The starting design is a 123-residue nanobody, modelled against a DUF218 domain-containing protein from unclassified Candidatus Omnitrophota. All structures here are predictions, and every effect on binding is computed from them rather than measured.

Target sequence: MQDTVSHAEAAVVLSGLPTSRAFAARDLYRRGIVDAIWVIPEPVAKIEGEMVGDEIFAELIRLRLVDPSAEQWARRLLVAMGVPSDKIVVLPAPAHGTINEARQVRQVFHGRLPERLVLITSKSASRRARYIFRRVFQRDDVEILSYPTPYDPFEAGRWWTAPRNALTVVTEYEKLLINVLTLAMGS

Starting nanobody: QVQLVETGGGLVQAGGSLRLSCAASGSTFSRYDMGWFRQAPGKEREFVATIFSNGVATYYADSVKGRFTISRDNGKNMVYLQMHSLKPEDTAIYYCAASRGFSPMAEDSYKYWGQGTQVTVSS

Modelled complex:
């Protein structure tokens, strides 16, 4: 294991798999690797389609703790997991497709480009997202780093091979999210 | 280095409107995200609104969303906060601030601050 720590001014959470990507972004923030988390908003239909088959998210819906049509789900998760809300910036509009996501991020950073930018994606999309961002930013002095989320839904299912321990871990996260969301939504 | 001066504060009845102005001097204004913060007596300073340097994105605290509008005029080096439907809980000193950071809603991202202007909303 290499113990080299690098710092980036921001992580960008690309659209898709908002639960698994939010956990990855929280990890980077907690470790001090990034100072800010920028979130590309999900269209409602895309969130519903990508959340199908996520047993944790399905359980949260059953408990009426999550509205699957709610916008900015990744932001809501990050706040619930202890990331200060003022360190989370939601971009103004969804961008359909990775090229359009990169163009929107570049436009928003206009005039204050970071030295390093971390992309948070799924494992399957990580190489393509890094390539596209490097092309879009090719005339900028910005280092594009890729951080594929370790919380891929397939790997979340591996906790099921020891179901009592896995259910305990999932239940503790569900209880934590329930408590934090209840307090955040207030009266 | 940027110097910021707020104007337009005053006393207004609940339901009324005010427009705050922030004049910037010094460094190139167009390179900064600009924000408004406020501090009520005995409370911590809180975020109100921010506008990005290119004017494309704006962000608001939930408590003012729909009632306040931030805008900027890069030609005049001005930032404005148009406040409508004012409530007594909007009473505070309002500060203009400038940032080049990556957390434009976070107070610690802002390096340059004005001296503030008092807004008082009577019931």
């Amino acid at each position: 294991m290499q113990d080299t720590v690098s710092h980036a001014e921001a992580a960008v959470v690309l659209s898709g798999l908002p639960t698994s990507r939010a956990f990855a972004a929280r990890d980077l923030y907690r470790r001090g690797i990034v100072d800010a988390i920028w979130v590309i908003p999900e269209p409602v239909a895309k969130i519903e389609g990508e959340m199908v088959g996520d047993e944790i998210f399905a359980e949260l819906i059953r408990l009426r703790l999550v509205d699957p049509s709610a916008e900015q789900w990744a932001r809501r998760l990050l706040v619930a997991m202890g990331v200060p809300s003022d360190k989370i910036v939601v971009l103004p509009a969804p961008a359909h497709g990775t090229i359009n996501e990169a163009r929107q991020v570049r436009q928003v950073f206009h005039g204050r480009l970071p030295e390093r930018l971390v992309l948070i994606t799924s494992k399957s999309a990580s190489r393509r997202a890094r390539y596209i961002f490097r092309r879009v930013f090719q005339r900028d002095d910005v280092e594009i780093l890729s951080y594929p989320t370790p919380y891929d839904p397939f790997e979340a299912g591996r906790w099921w091979t020891a179901p009592r321990n896995a259910l305990t871990v999932v239940t503790e996260y569900e209880k934590l999210l329930i408590n934090v969301l209840t307090l955040a939504m207030g009266s | 280095q940027v110097q910021l001066v707020e104007t337009g504060g005053g006393l207004v009845q609940a339901g009324g409107s005010l427009r705050l102005s922030c004049a910037a001097s010094g460094s190139t204004f167009s390179r900064y995200d600009m924000g408004w913060f406020r501090q009520a007596p005995g409370k911590e300073r809180e975020f109100v609104a921010t506008i990005f340097s290119n004017g494309v994105a704006t962000y608001y605290a939930d408590s003012v969303k729909g009632r306040f509008t931030i805008s900027r005029d890069n030609g005049k080096n001005m930032v404005y906060l148009q406040m409508h439907s004012l409530k007594p809980e909007d009473t505070a000193i309002y500060y203009c601030a400038a940032s080049r950071g990556f957390s434009p809603m976070a107070e610690d991202s802002y390096k340059y601050w004005g001296q503030g202007t008092q807004v008082t909303v009577s019931s």

Residues are numbered sequentially along each chain, not by an antibody scheme. The nanobody leans mostly on CDR3. Its Phe102 lies among the target's Glu9, Phe109, Arg112 and Pro114, with a backbone hydrogen bond to the target's Trp38. Just before it, Arg100 and Gly101 hydrogen-bond to the target loop at Gly111 and Arg112. After it, Pro104, Met105 and Ala106 cover the target's Val89, Asp86 and Lys87, and Asp108 forms a salt bridge with that lysine.

In CDR2, Phe52 rests against the target's Trp38 and Val108, Asn54 reaches the backbone of target Gln107, and Tyr59 lies along the target strand at Val89 and Val90. CDR1 adds a salt bridge from Asp33 to the target's Arg112.

Trial 1 swaps alanine 106 to lysine in CDR3, and the design ranks far worse. The alanine sits against the target's Asp86 and Lys87, whereas the lysine variant finds no reliable placement. A nearby aspartate might seem to invite a positive charge, but there is probably too little room for so long a side chain. The starting design remains the running best.

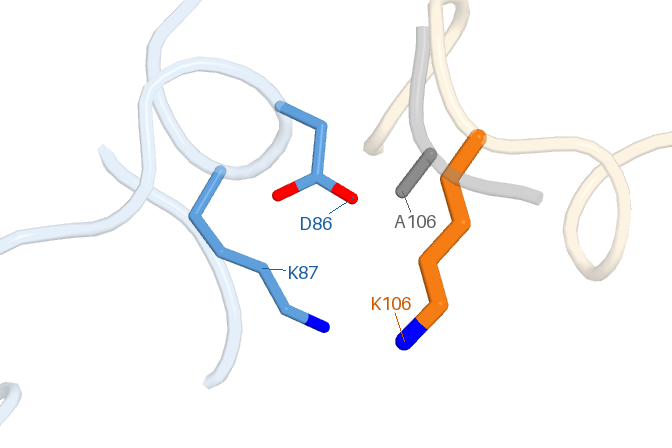
Alanine 106 to lysine beside target Asp86 and Lys87, with the old side chain in gray, the new one in orange and target residues in blue. Throughout, dashed lines are the polar contacts of just the one model drawn; the text counts only contacts that most of the models share.

Trial 2 changes arginine 31 to threonine in CDR1, and the nanobody is predicted to bind more tightly. The arginine has no lasting partner on the target, and the threonine only grazes the target's Gly111, so the contacts hardly explain the gain. Removing a long, positive side chain near the loop bearing target Arg112 may help. Thr31 is carried forward in the new running best.

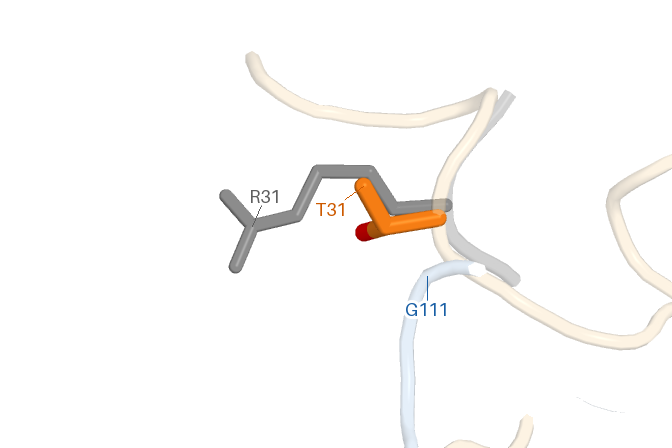
Arginine 31 to threonine, with target Gly111.

In trial 3, serine 103 to lysine in CDR3 ranks much worse. The serine lies against the target's Lys87, and with lysine in its place the modelled complex becomes uncertain. Like charges would repel here, and the added length may also crowd a spot where the loop runs close to the target. Ser103 stays.

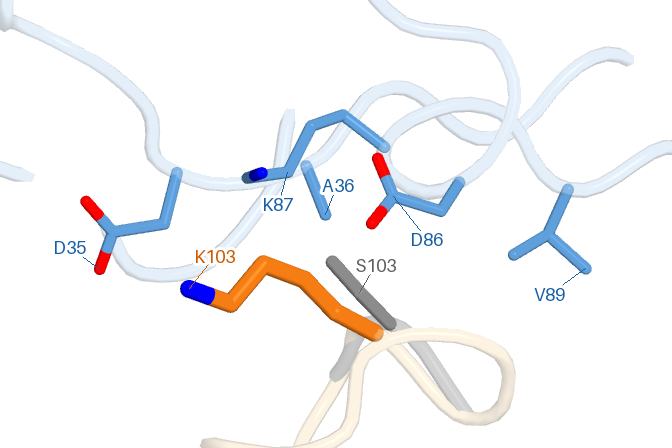
Serine 103 to lysine among target Asp35, Ala36, Asp86, Lys87 and Val89.

Trial 4 takes phenylalanine 52 to arginine in CDR2, and predicted binding is far weaker. In the running best, the ring presses on the target's Val108. Arginine trades that nonpolar contact for a hydrogen bond to the same residue's backbone. One such bond probably cannot repay the cost of drawing a charge out of water onto a greasy patch, and the swap is dropped.

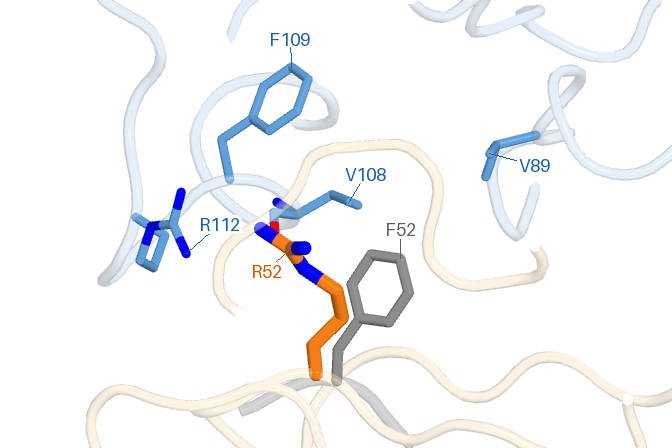
Phenylalanine 52 to arginine, with target Val89, Val108, Phe109 and Arg112.

Trial 5, arginine 100 to leucine in CDR3, ranks far below the running best. Both side chains only brush the target's Arg112 in this comparison, which leaves the size of the loss unexplained. In the starting model Arg100 hydrogen-bonds to the backbone of target Gly111, so it may have a polar role that leucine cannot fill. The arginine is kept.

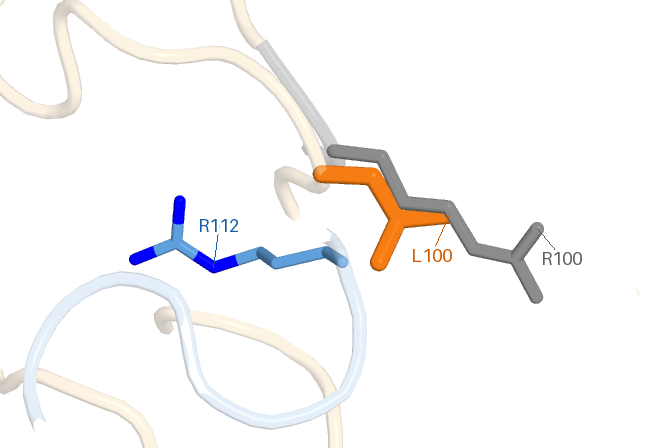
Arginine 100 to leucine next to target Arg112.

Trial 6 swaps glycine 101 to serine, also in CDR3, and the variant is predicted to bind much more weakly. The backbone hydrogen bond to the target's Arg112 is present with either residue, so no lost contact accounts for this. Glycine can adopt backbone angles that strain other residues, and the loop may depend on that freedom. Gly101 remains.

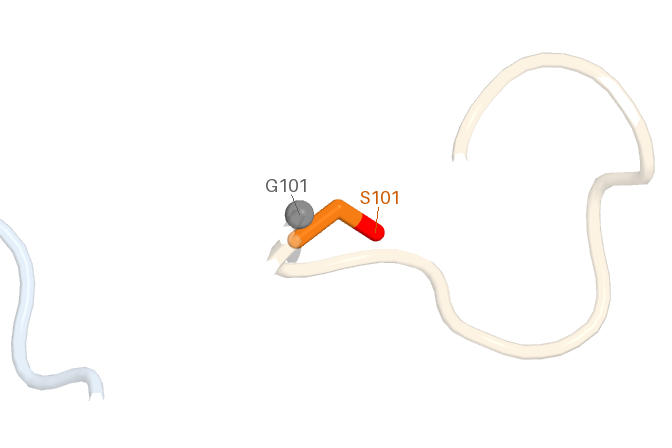
Glycine 101 to serine, with no target residue close enough to be drawn.

With phenylalanine 102 to leucine in trial 7, the design ranks far worse. This CDR3 ring touches the target's Glu9, Trp38, Arg112, Leu113 and Pro114 in the running best, while its backbone bonds to Trp38. With leucine, the nanobody has no convincing docked position. Leucine is also hydrophobic, which suggests that the site needs the breadth and flatness of a ring. Phe102 is retained.

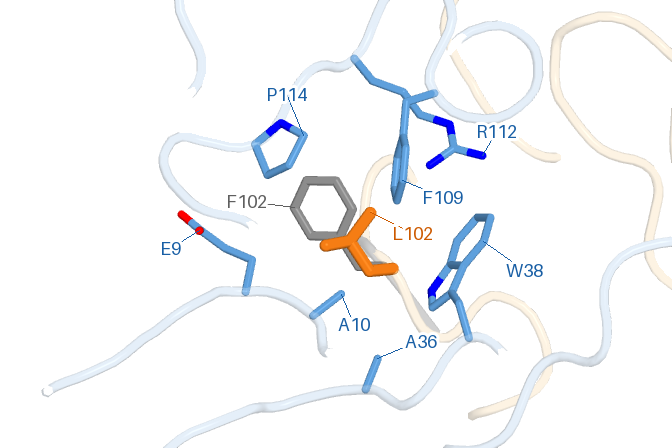
Phenylalanine 102 to leucine among target residues including Glu9, Trp38, Phe109, Arg112 and Pro114.

Trial 8 changes serine 53 to aspartate in CDR2, and the ranking is about the same. Serine hydrogen-bonds to the backbone of the target's His110. Aspartate bonds to His110 as well, and also to the backbone of target Gly111. A carboxylate gives up favorable contacts with water as it enters an interface, which may cancel the benefit of the extra bond. The running best keeps Ser53.

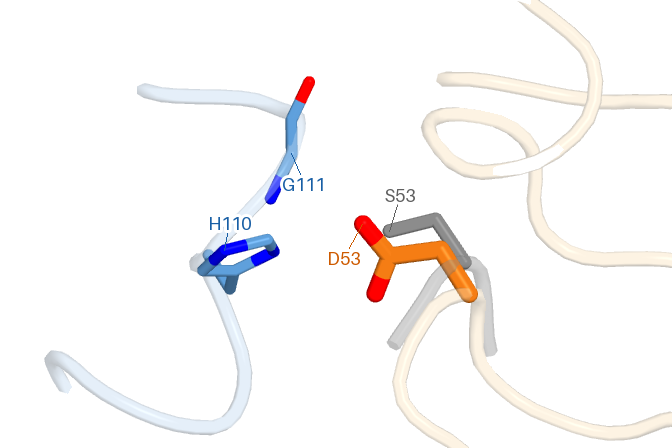
Serine 53 to aspartate, with target His110 and Gly111.

In trial 9, methionine 105 to asparagine in CDR3 greatly weakens predicted binding. Methionine stretches across the target's Asp86 and Val89, while the asparagine variant cannot be placed with confidence. A short, polar amide is probably a poor substitute for a flexible, nonpolar chain lying over a valine. The swap is set aside.

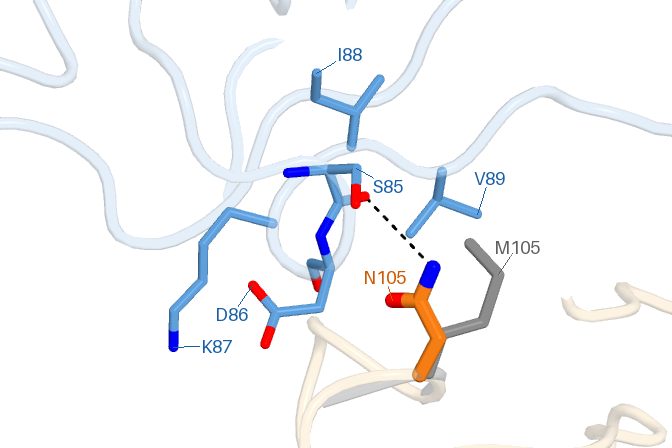
Methionine 105 to asparagine beside the target stretch from Ser85 to Val89.

Trial 10 swaps alanine 106 to tyrosine, and the result ranks much worse. Alanine's contact with the target's Asp86 gives way to a complex with no dependable arrangement. Lysine and tyrosine differ in chemistry but are both large, so lack of space is the simplest reading of the two results. Ala106 stays.

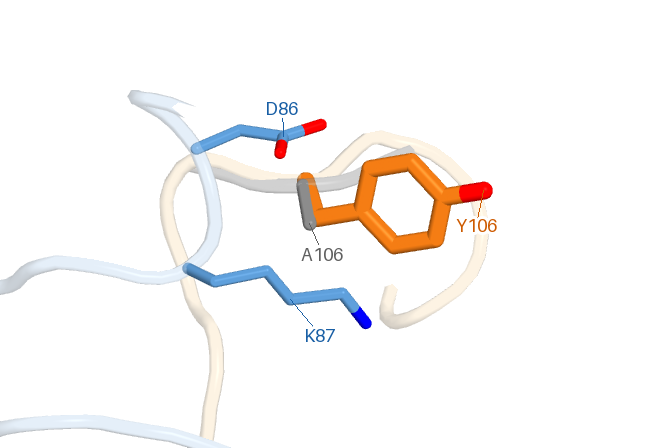
Alanine 106 to tyrosine, with target Asp86 and Lys87.

Trial 11 takes tyrosine 59 to threonine in CDR2, and the nanobody is predicted to bind far more weakly. Tyrosine lies on the target's Val89 and Val90 and hydrogen-bonds to the Val90 backbone. The threonine variant's position on the target is uncertain. Threonine still has a hydroxyl, but probably lacks both the reach to deliver it and the surface to cover the strand. Tyr59 is kept.

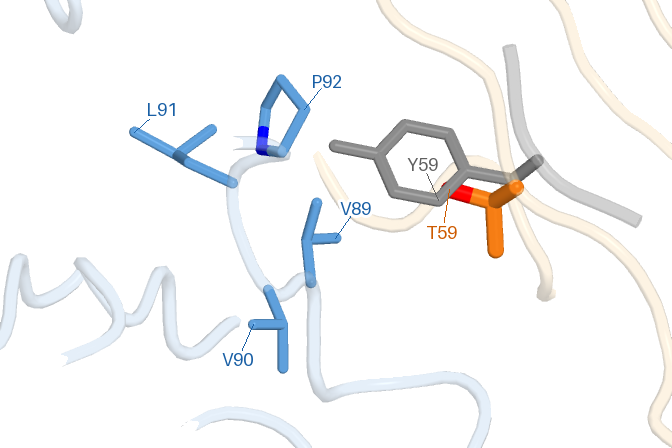
Tyrosine 59 to threonine along target Val89, Val90, Leu91 and Pro92.

Trial 12, aspartate 108 to alanine in CDR3, ranks far worse. The salt bridge to the target's Lys87 disappears, and alanine makes no consistent contact to replace it. Surface charge pairs often contribute little, but this one appears to matter, perhaps by securing the end of the loop. Asp108 remains.

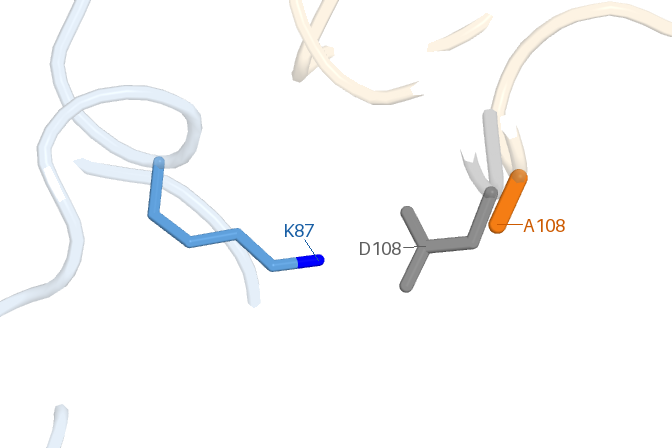
Aspartate 108 to alanine, with target Lys87.

Trial 13 changes phenylalanine 52 to leucine, and the design ranks better. The contact at this position shifts from the target's Val108 to its Trp38, and the nanobody's Pro104 now meets Trp38 too. Meanwhile, Asn54 loses its bond to the backbone of target Gln107, and Ser103 eases away from target Lys87. Unlike arginine, leucine keeps the patch nonpolar, and its smaller size may let the nanobody settle around the tryptophan. Leu52 joins Thr31 in the running best.

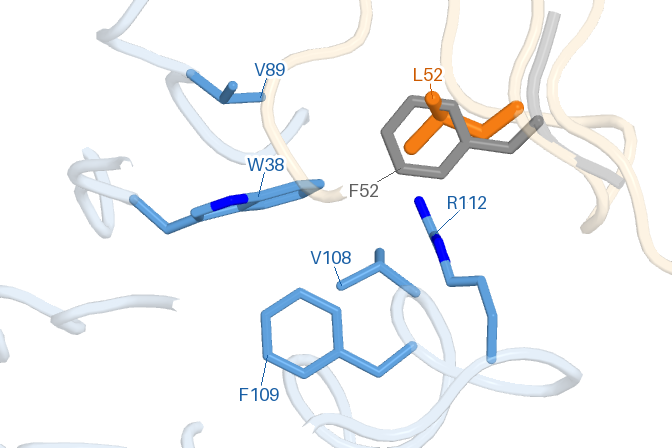
Phenylalanine 52 to leucine, with target Trp38, Val89, Val108, Phe109 and Arg112.

In trial 14, lysine 111 to aspartate in CDR3 leaves predicted binding essentially unchanged. Neither residue holds a contact with the target, which probably explains why reversing the charge is tolerated. The nanobody's Asn54 regains its bond to the backbone of target Gln107, without evident benefit. The swap is not carried forward.

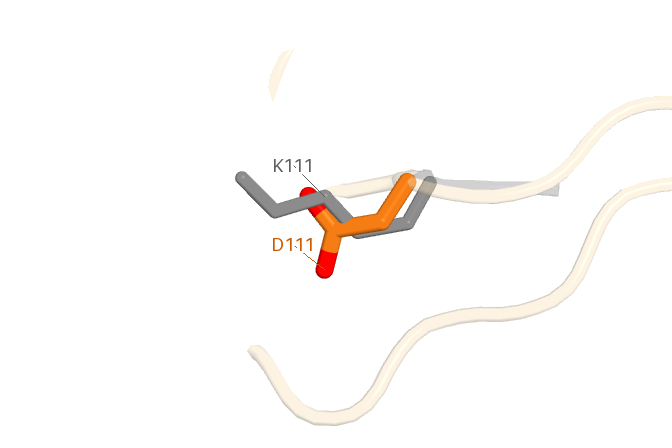
Lysine 111 to aspartate, with no target residue near enough to appear.

Trial 15 swaps aspartate 33 to phenylalanine in CDR1, and it ranks about level with the running best. A salt bridge to the target's Arg112 is exchanged for ring contact with its Trp38. The nanobody's Leu52 moves from target Trp38 to Val108, and Asn54 picks up target Gln107 and His110. In CDR3, Arg100 and Gly101 lose their hydrogen bonds to the target's Gly111 and Arg112. The gains and losses seem to balance, and Asp33 stays.

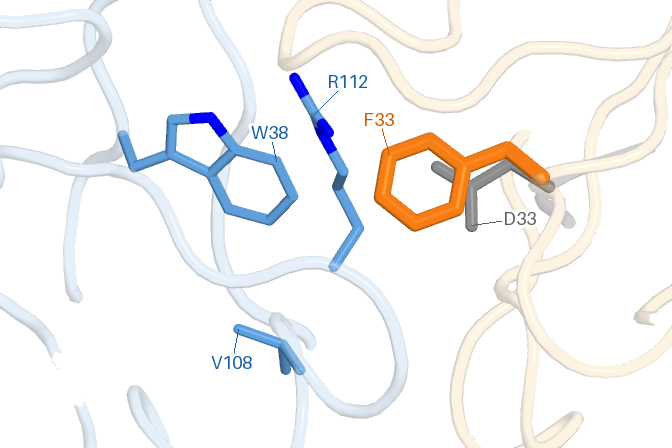
Aspartate 33 to phenylalanine, with target Trp38, Val108 and Arg112.

Trial 16 takes serine 103 to aspartate, and the variant is predicted to bind much more weakly. Serine now lightly touches the target's Asp35, Ala36, Asp86 and Lys87, whereas aspartate yields no trustworthy model of the complex. The two target aspartates may repel it. Since lysine also fares badly, this spot probably suits a small, neutral residue, and the serine is kept.

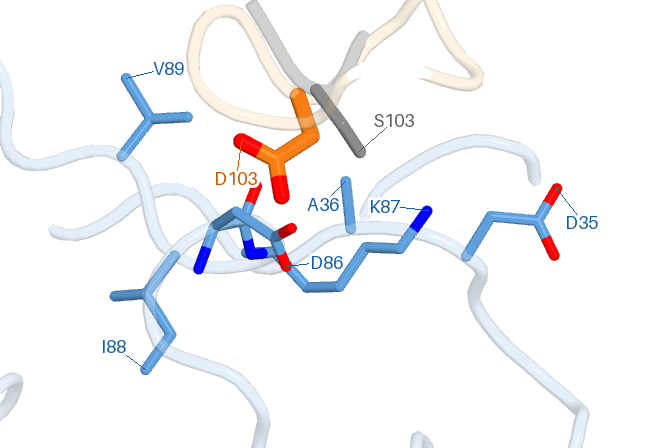
Serine 103 to aspartate, laid onto the earlier design's pose, with target Asp35, Ala36 and Asp86 through Val89.

The best design overall comes from trial 13 and carries two swaps, arginine 31 to threonine and phenylalanine 52 to leucine. It ranks far better than the starting design, and its interface is predicted with confidence.

Final nanobody: QVQLVETGGGLVQAGGSLRLSCAASGSTFSTYDMGWFRQAPGKEREFVATILSNGVATYYADSVKGRFTISRDNGKNMVYLQMHSLKPEDTAIYYCAASRGFSPMAEDSYKYWGQGTQVTVSS

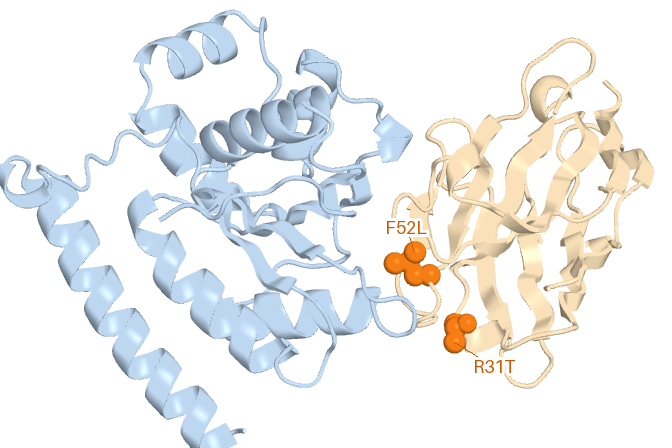
The whole final complex, with the target in pale blue, the nanobody in pale orange, and its Thr31 and Leu52 side chains as orange spheres.

Against this target, the predictions favor a binder that covers the nonpolar surface around Trp38 and Val89 while engaging Lys87 and the loop around Arg112. CDR3 carries most of that interface, with an aromatic ring at 102, a long nonpolar side chain at 105 and an acid at 108. Arginine at 100 and glycine at 101 are also preferred, though the contacts do not show why. Outside CDR3, the models favor tyrosine at 59, a medium-sized hydrophobic residue at 52 and threonine over arginine at 31. Binder positions 33, 53 and 111 each tolerate the one alternative tried. The predictions argue against a positive charge at 52, either charge at 103, bulk at 106, and shorter side chains at 59, 102, 105 or 108.